A minibinder against an ArsR-type helix-turn-helix protein

The target, an HTH arsR-type domain-containing protein from Pseudomonadota: MSTANVDQALLKQLQALSNANRLQIMAWILQPREHFEAQIDGDLVDDGVCVGRIVDKIGLSQPTVTAHMKVLADAGLVTSKKIKNWVFYKPVRAELQRFRALINTLPIDQADAN

The starting binder, 67 residues long: MARRRRGRASELQRRLLEEFLADYPRYPPDIRRFLEFILEGEELERLAERAARRRARRAARRRRRRR

Structure prediction before any mutation:
């Protein structure tokens, strides 16, 4: 289950990121101070971005955003935290670094020449 | 340290990455910055062009096989 589990984890993450909305959400929450104003409850970096702000910014329904966040969370790319009555999401930076390392080991530098 | 695994999973991973990158030039700047964080160097445009070209070749082959 070792090597196959790593390959399956990478496939799950690639599938999770193969959606324009989920890519956009990840791009925002990775640099949250560039994309969101300071929050009254919860620090943007330390606690994450409130789901309501993600809903407002992306312009999708809250159930749709919640479904996208579940896909990202199931892939290990985000975690959630509840502060008072609000849910906050932040990226799992260690997992993103592992994902980056795995991507850079793929043999994509070999030209499909001609 | 050598790459010992290249079976079906590695090929699927490469195909997903290529599909992921095929639309790179059309993504907004913040998405492109995220992708640059994920994939180091100046290879993104080259890899995206290769991925788009491979996708176009597959589509052309499917059209011919329908005959």
């Amino acid at each position: 289950m070792s090597t196959a589990n790593v390959d399956q984890a990478l496939l799950k993450q690639l599938q999770a990121l193969s959606n324009a909305n989920r890519l956009q959400i990840m791009a925002w929450i990775l640099q949250p101070r560039e994309h969101f104003e300071a929050q009254i409850d919860g620090d943007l970096v330390d606690d994450g971005v409130c789901v309501g702000r993600i809903v407002d910014k992306i312009g999708l329904s809250q159930p749709t955003v919640t479904a996208h966040m579940k896909v990202l969370a199931d892939a290990g790319l985000v975690t959630s935290k509840k502060i008072k009555n609000w849910v906050f999401y932040k990226p799992v930076r260690a997992e993103l670094q592992r994902f980056r390392a795995l991507i850079n080991t793929l043999p994509i530098d070999q030209a499909d020449a001609n | 340290m050598a790459r010992r695994r290249r079976g079906r999973a590695s090929e699927l991973q490469r195909r997903l990455l290529e599909e992921f990158l095929a639309d790179y030039p059309r993504y907004p700047p913040d998405i492109r910055r995220f992708l640059e964080f994920i994939l180091e160097g100046e290879e993104l445009e080259r890899l995206a062009e290769r991925a788009a070209r491979r996708r176009a070749r597959r589509a052309a082959r499917r059209r011919r096989r329908r005959r």

The site was a largely hydrophobic surface formed by the target's helical residues between D7 and H35 and between L96 and N104, together with the loop carrying L106 and I108. The binder laid its first two helices across it, while the third reached that loop. All structures were modeled, so every effect on binding described here is a prediction, not a measurement. Each variant was compared with the parent sequence, meaning the best design up to that point.

The predicted interface for R3L+I38M+R57E was likely worse than the parent's. The variant could not be placed reliably on the target. Neither arginine had made a lasting contact, whereas I38, in helix 2, had rested against target F99 and hydrogen-bonded through its backbone to target N104. A flexible methionine may have fitted poorly there, but the swaps could not be separated.

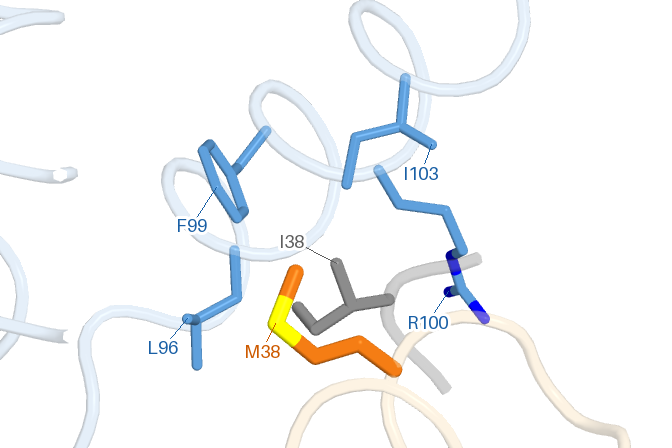
I38M beside target L96, F99, R100 and I103, with the old side chain gray, the new one orange and target residues blue. Here and below, any dashes link polar atoms that lie close in one sampled model; the text counts only contacts that most of the models share.

As far as predicted binding went, D23E+I38V was detrimental. Again no dependable pose emerged. Binder D23 had made no regular contact, which points tentatively to position 38, where valine offered one carbon fewer to target F99.

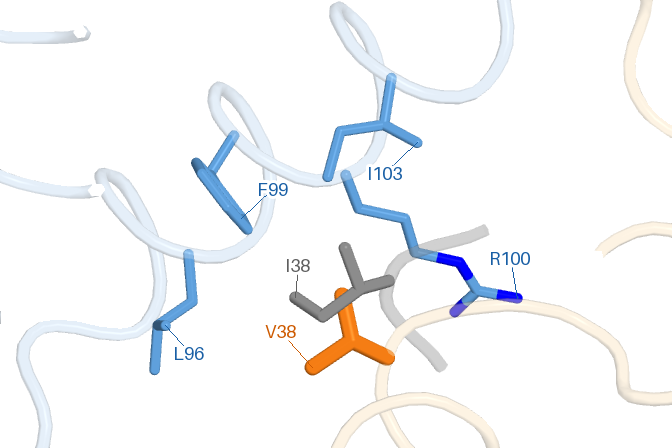
I38V beside target L96, F99, R100 and I103.

With D30G+R57V present, the binder's modeled hold loosened. Its position on the target became uncertain. D30, in helix 2, had hydrogen-bonded to target Q24 and W28 and touched target H35. Glycine cannot make those side-chain bonds and tends to destabilize helices, so it seemed a likelier cause than the swap at the unengaged R57.

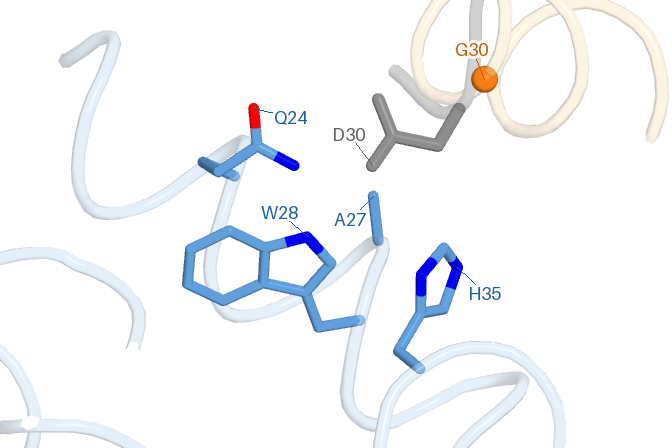
D30G, overlaid on the earlier design's pose, with target Q24, A27, W28 and H35.

When L16I+L17A was applied, predicted binding went down. No convincing complex formed. In helix 1, binder L16 had touched target L14, and binder L17 had reached target I103, L106 and I108. Alanine probably left that greasy patch uncovered, though the branching of isoleucine may also have mattered.

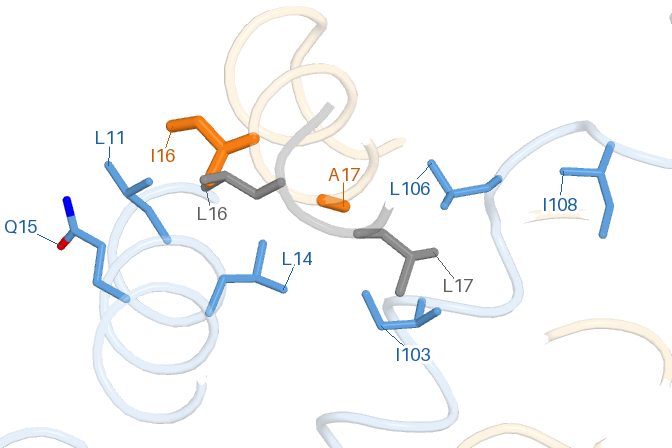
L16I+L17A with target L11, L14, Q15, I103, L106 and I108.

The modeled interface for R5L+R54A was likely poorer than that of the parent sequence. This variant also lacked a trustworthy pose. Neither R5, in the opening loop, nor R54, in helix 3, had consistently touched the target, so the contacts did not explain the result.

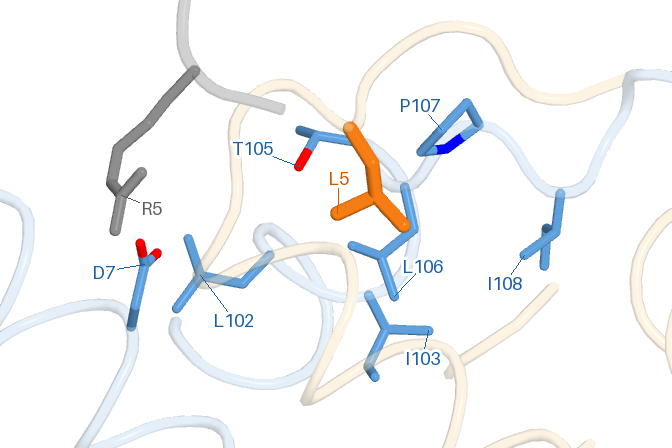
R5L, overlaid on the earlier design's pose, with target residues including D7, L106, P107 and I108.

For binding, D30E+I31M was predicted to be harmful. The model could not settle on a placement. Both swaps kept the general chemistry but lengthened the side chain, which may have upset D30's hydrogen bonds or the fit of I31 against target L23 and Q24.

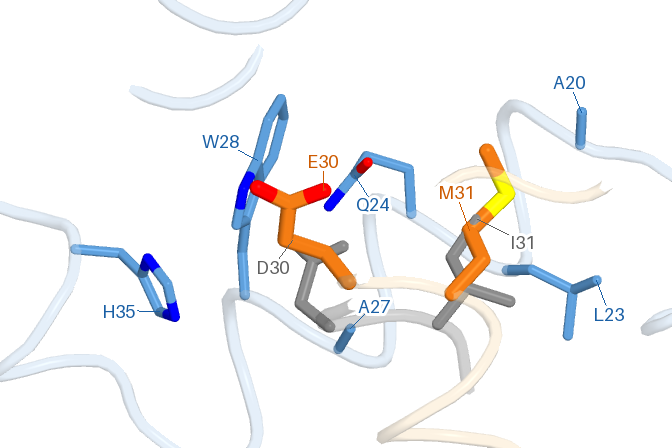
D30E+I31M with target A20, L23, Q24, A27, W28 and H35.

With Q13A+F37Y in place, the predicted hold tightened greatly. In helix 1, Q13 had hydrogen-bonded to target D7 while lying among target L10, L11, L14 and L106; alanine touched only L11. Y37 kept phenylalanine's contacts with target L30 and L96 and its backbone bond to target R100. Binder F34 gained target L17, although D30 lost its bond to target W28. Removing a polar group from among the leucines plausibly let the helix seat better, but neither swap was tested alone. This became the parent sequence.

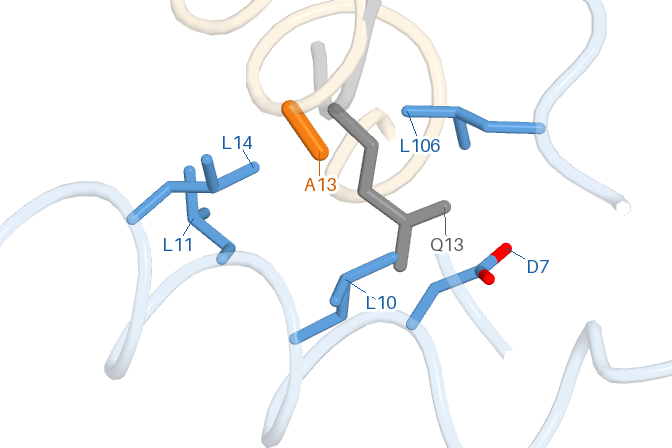
Q13A with target D7, L10, L11, L14 and L106.

Adding R6Y+D30S+I38L lowered predicted binding. Y6, in the opening loop, found target P107, which the arginine had not held. S30 kept the bond to target Q24 but lost target H35. In this parent, I38 touched target L96 and F99, and leucine retained only F99. The thinner contact along helix 2 may have outweighed the addition.

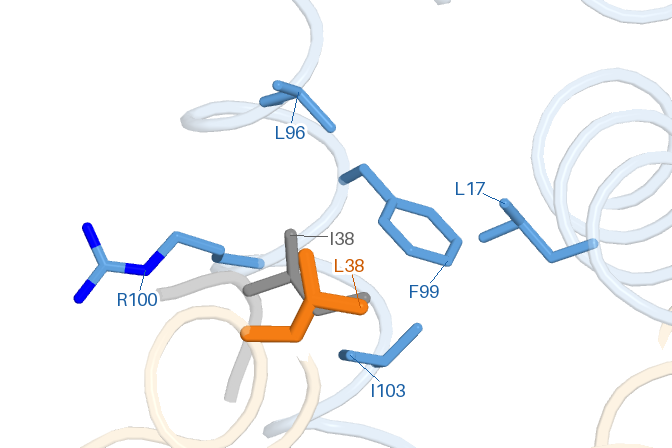
I38L with target L17, L96, F99, R100 and I103.

The computed interface for S10T+I38L was likely weaker than the parent's. T10, in helix 1, turned serine's contact with target D7 into a hydrogen bond, and L38 reached target R100 as well as L96 and F99. However, binder R14 lost target I108 and binder F34 lost target L96. Local gains seemingly came at the expense of neighboring contacts.

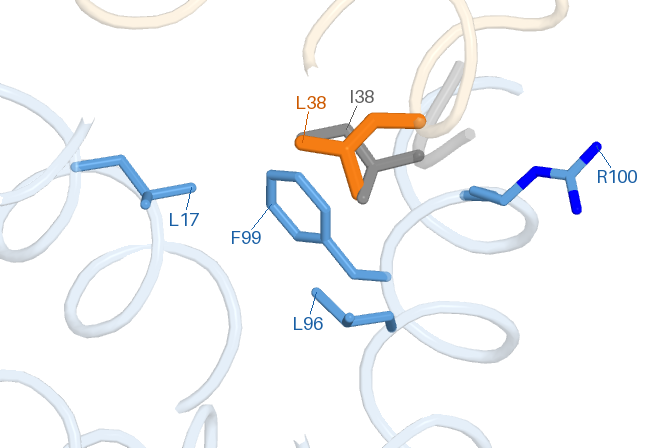
I38L with target L17, L96, F99 and R100.

In terms of predicted binding, L12W+L39D was severely detrimental. The complex no longer had a well-defined pose. Binder L12 had lain against target L11, and L39, in the loop after helix 2, against target I103. Either crowding by tryptophan or a charge beside a hydrophobic side chain could have been responsible.

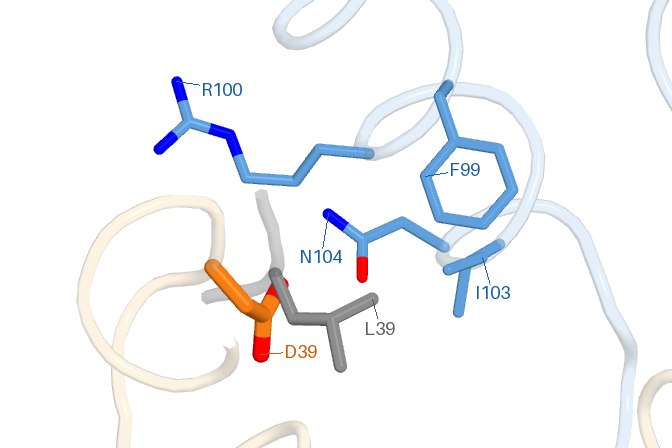
L39D with target F99, R100, I103 and N104.

Given R14L+F20I, the modeled hold tightened. Both swaps lay in helix 1. R14 had touched target P107 and I108, and leucine kept only I108, a natural nonpolar partner. F20 had contacted target L17 and L23, whereas the smaller isoleucine met target L17 and S18. Binder L17 traded target I108 for target L14, and D30 regained its bond to target W28 and touched target A27. The pair apparently adjusted how both helices sat, and it was carried into the new parent sequence.

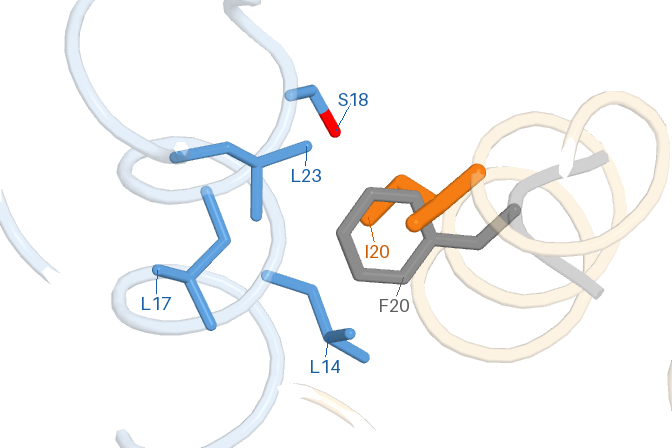
F20I with target L14, L17, S18 and L23.

With D30W+Y37I applied, predicted binding fell sharply. W30 still bonded to target Q24 and touched target H35, but lost target W28 and A27. I37 kept target L30 but not L96, which binder F34 also lost, and backbone bonds from binder E36 and L39 to target R100 disappeared. Bulk at 30, the missing ring at 37, or both probably disturbed helix 2.

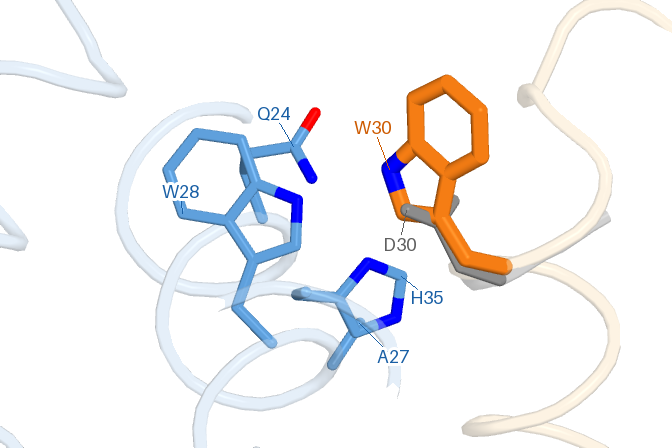
D30W with target Q24, A27, W28 and H35.

The predicted interface for Y37F+I38L+E40P was likely better than the parent's. The restored F37 gave up target L30 and lay against target L96, Q97 and R100. Where I38 had touched target L96 and F99, L38 met F99, R100 and I103 and made a backbone bond to target N104. Loop position 40 only grazed the target before and after. Binder L14 gained target A111 and L39 gained target I108, though the bonds from E36 and L39 to target R100 were lost. Since I38L had appeared in two losing variants, its value probably depended on context, perhaps on proline stiffening the adjacent loop. All three swaps entered the parent sequence.

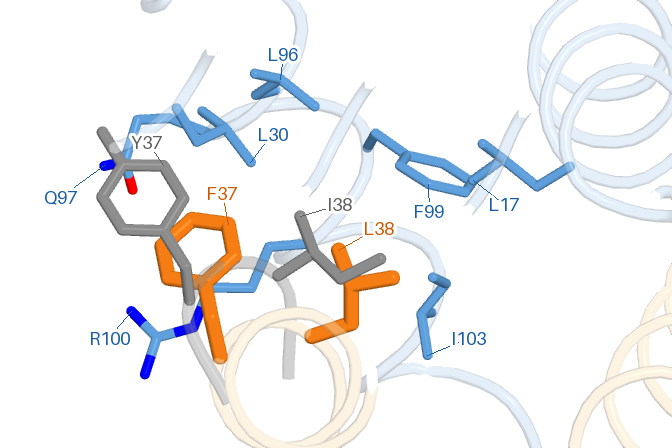
Y37F+I38L with target L17, L30, L96, Q97, F99, R100 and I103.

For predicted binding, M1V+S10T was neutral. Position 1 stayed free of the target. S10 had only brushed target L106 and P107, and threonine's firmer contact with P107 seemed too peripheral to matter. The parent sequence was kept.

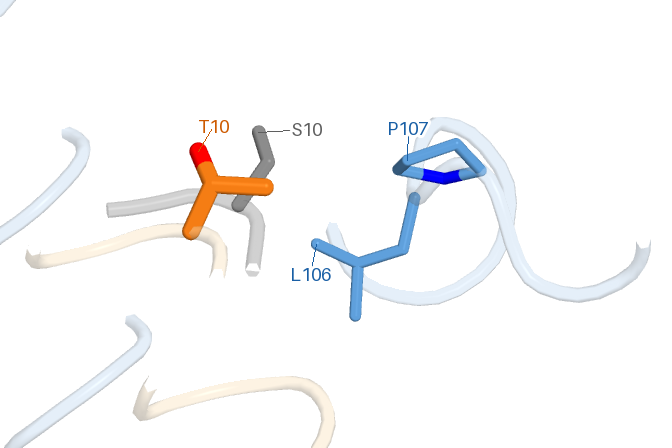
S10T with target L106 and P107.

With I31V+E43T present, the modeled grip held about steady. Valine preserved isoleucine's contacts with target L23 and Q24. In helix 3, T43 leaned on target I108, which glutamate had scarcely reached, but binder L39 lost that same residue. This looked like an even exchange, and neither swap was retained.

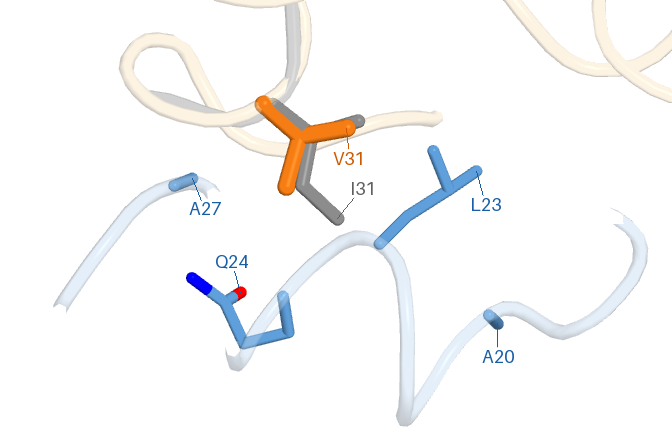
I31V with target A20, L23, Q24 and A27.

When R3L+R6Y+E43T was applied, predicted binding stayed essentially flat. Position 3 remained unengaged, Y6 dropped the contact R6 now made with target P107, and T43 again took over target I108 from binder L39. The opening loop appeared to contribute little, and the parent sequence stood.

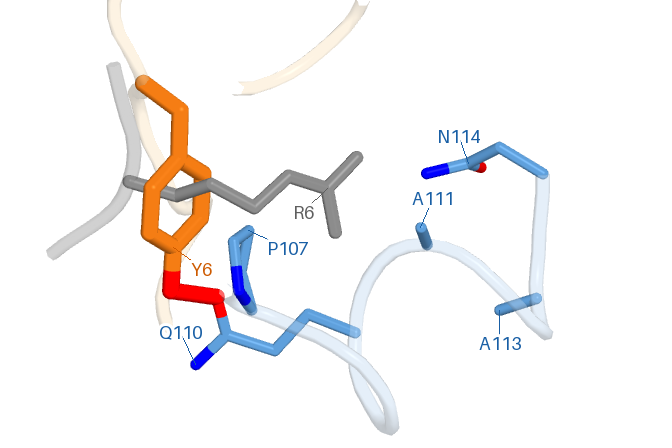
R6Y with target P107, Q110, A111, A113 and N114.

The modeled interface for P28Y+I31D was likely far worse than the parent's. Loop position 28 only skimmed target Q24 with either residue. D31 gained a hydrogen bond to target Q24 but lost isoleucine's contact with target L23, and binder D30 lost target A27. As valine had been tolerated at 31, a charge beside that leucine was the probable problem, though removing the proline may have contributed.

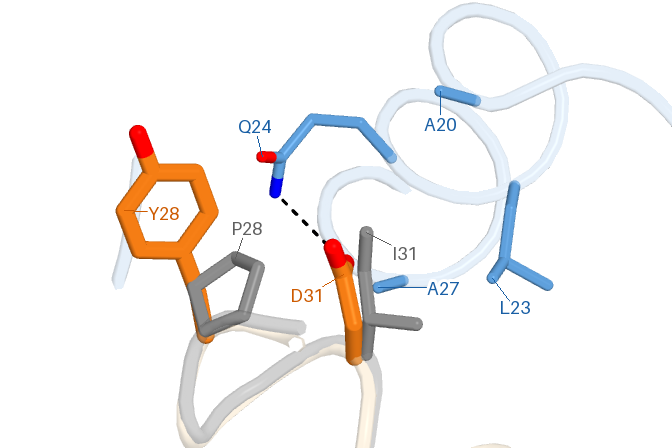
P28Y+I31D with target A20, L23, Q24 and A27.

As far as binding went, R6Y+P25E was predicted to make little difference. Y6 touched target P107 as arginine had, and position 25, in helix 1, stayed out of contact. With the interface essentially unaltered, the parent sequence remained.

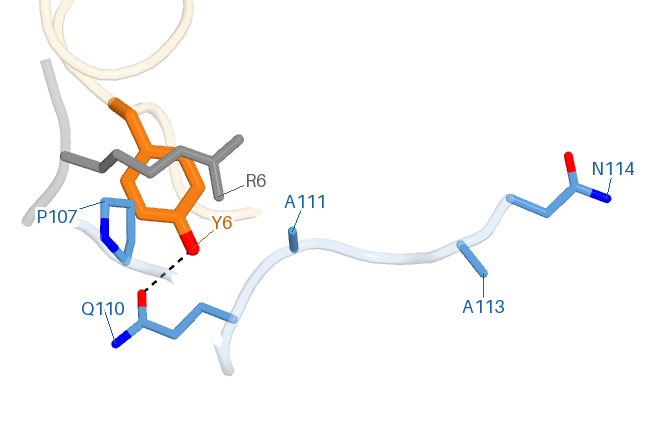
R6Y with target P107, Q110, A111, A113 and N114.

The best design overall was therefore the Y37F+I38L+E40P variant. It differed from the start by Q13A+R14L+F20I+I38L+E40P, with position 37 back at phenylalanine. Its interface was modeled with confidence, and its predicted binding was far better than the starting binder's.

Its sequence: MARRRRGRASELALRLLEEILADYPRYPPDIRRFLEFLLPGEELERLAERAARRRARRAARRRRRRR

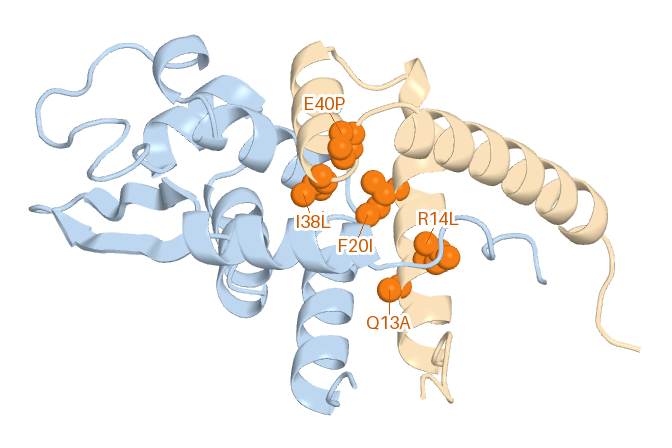
The final complex, with the target pale blue, the binder pale orange and side chains that differ from the start as orange spheres.

The predictions favored a mostly nonpolar binder face with carefully sized side chains, although the evidence came from combined swaps. On helix 1, that meant alanine at 13 among the target's leucines, leucine at 14 against target I108 and A111, and isoleucine at 20 against target L17 and S18, with leucines retained at 12, 16 and 17. On helix 2, they favored isoleucine or valine at 31 against target L23 and an aromatic ring at 37 against target L96. The untested F34 spanned target L17, L23, M26, L30 and L96. Leucine at 38 suited target F99 and I103, but succeeded only in the variant that also brought F37 and P40, while L39 covered target I103 and I108.

Polar contacts were favored around the rim. Binder D30 bonded to target Q24 and W28, and every variant replacing it fared worse; the untested R33 and R50 formed salt bridges with target E34 and D112, respectively. The predictions argued against charges at 31 or 39, tryptophan at 12 or 30, and trimming 17 or 37. Swaps at 1, 3, 6, 10, 25 and 43 brought no evident gain, and an extra hydrogen bond was no substitute for a good hydrophobic fit.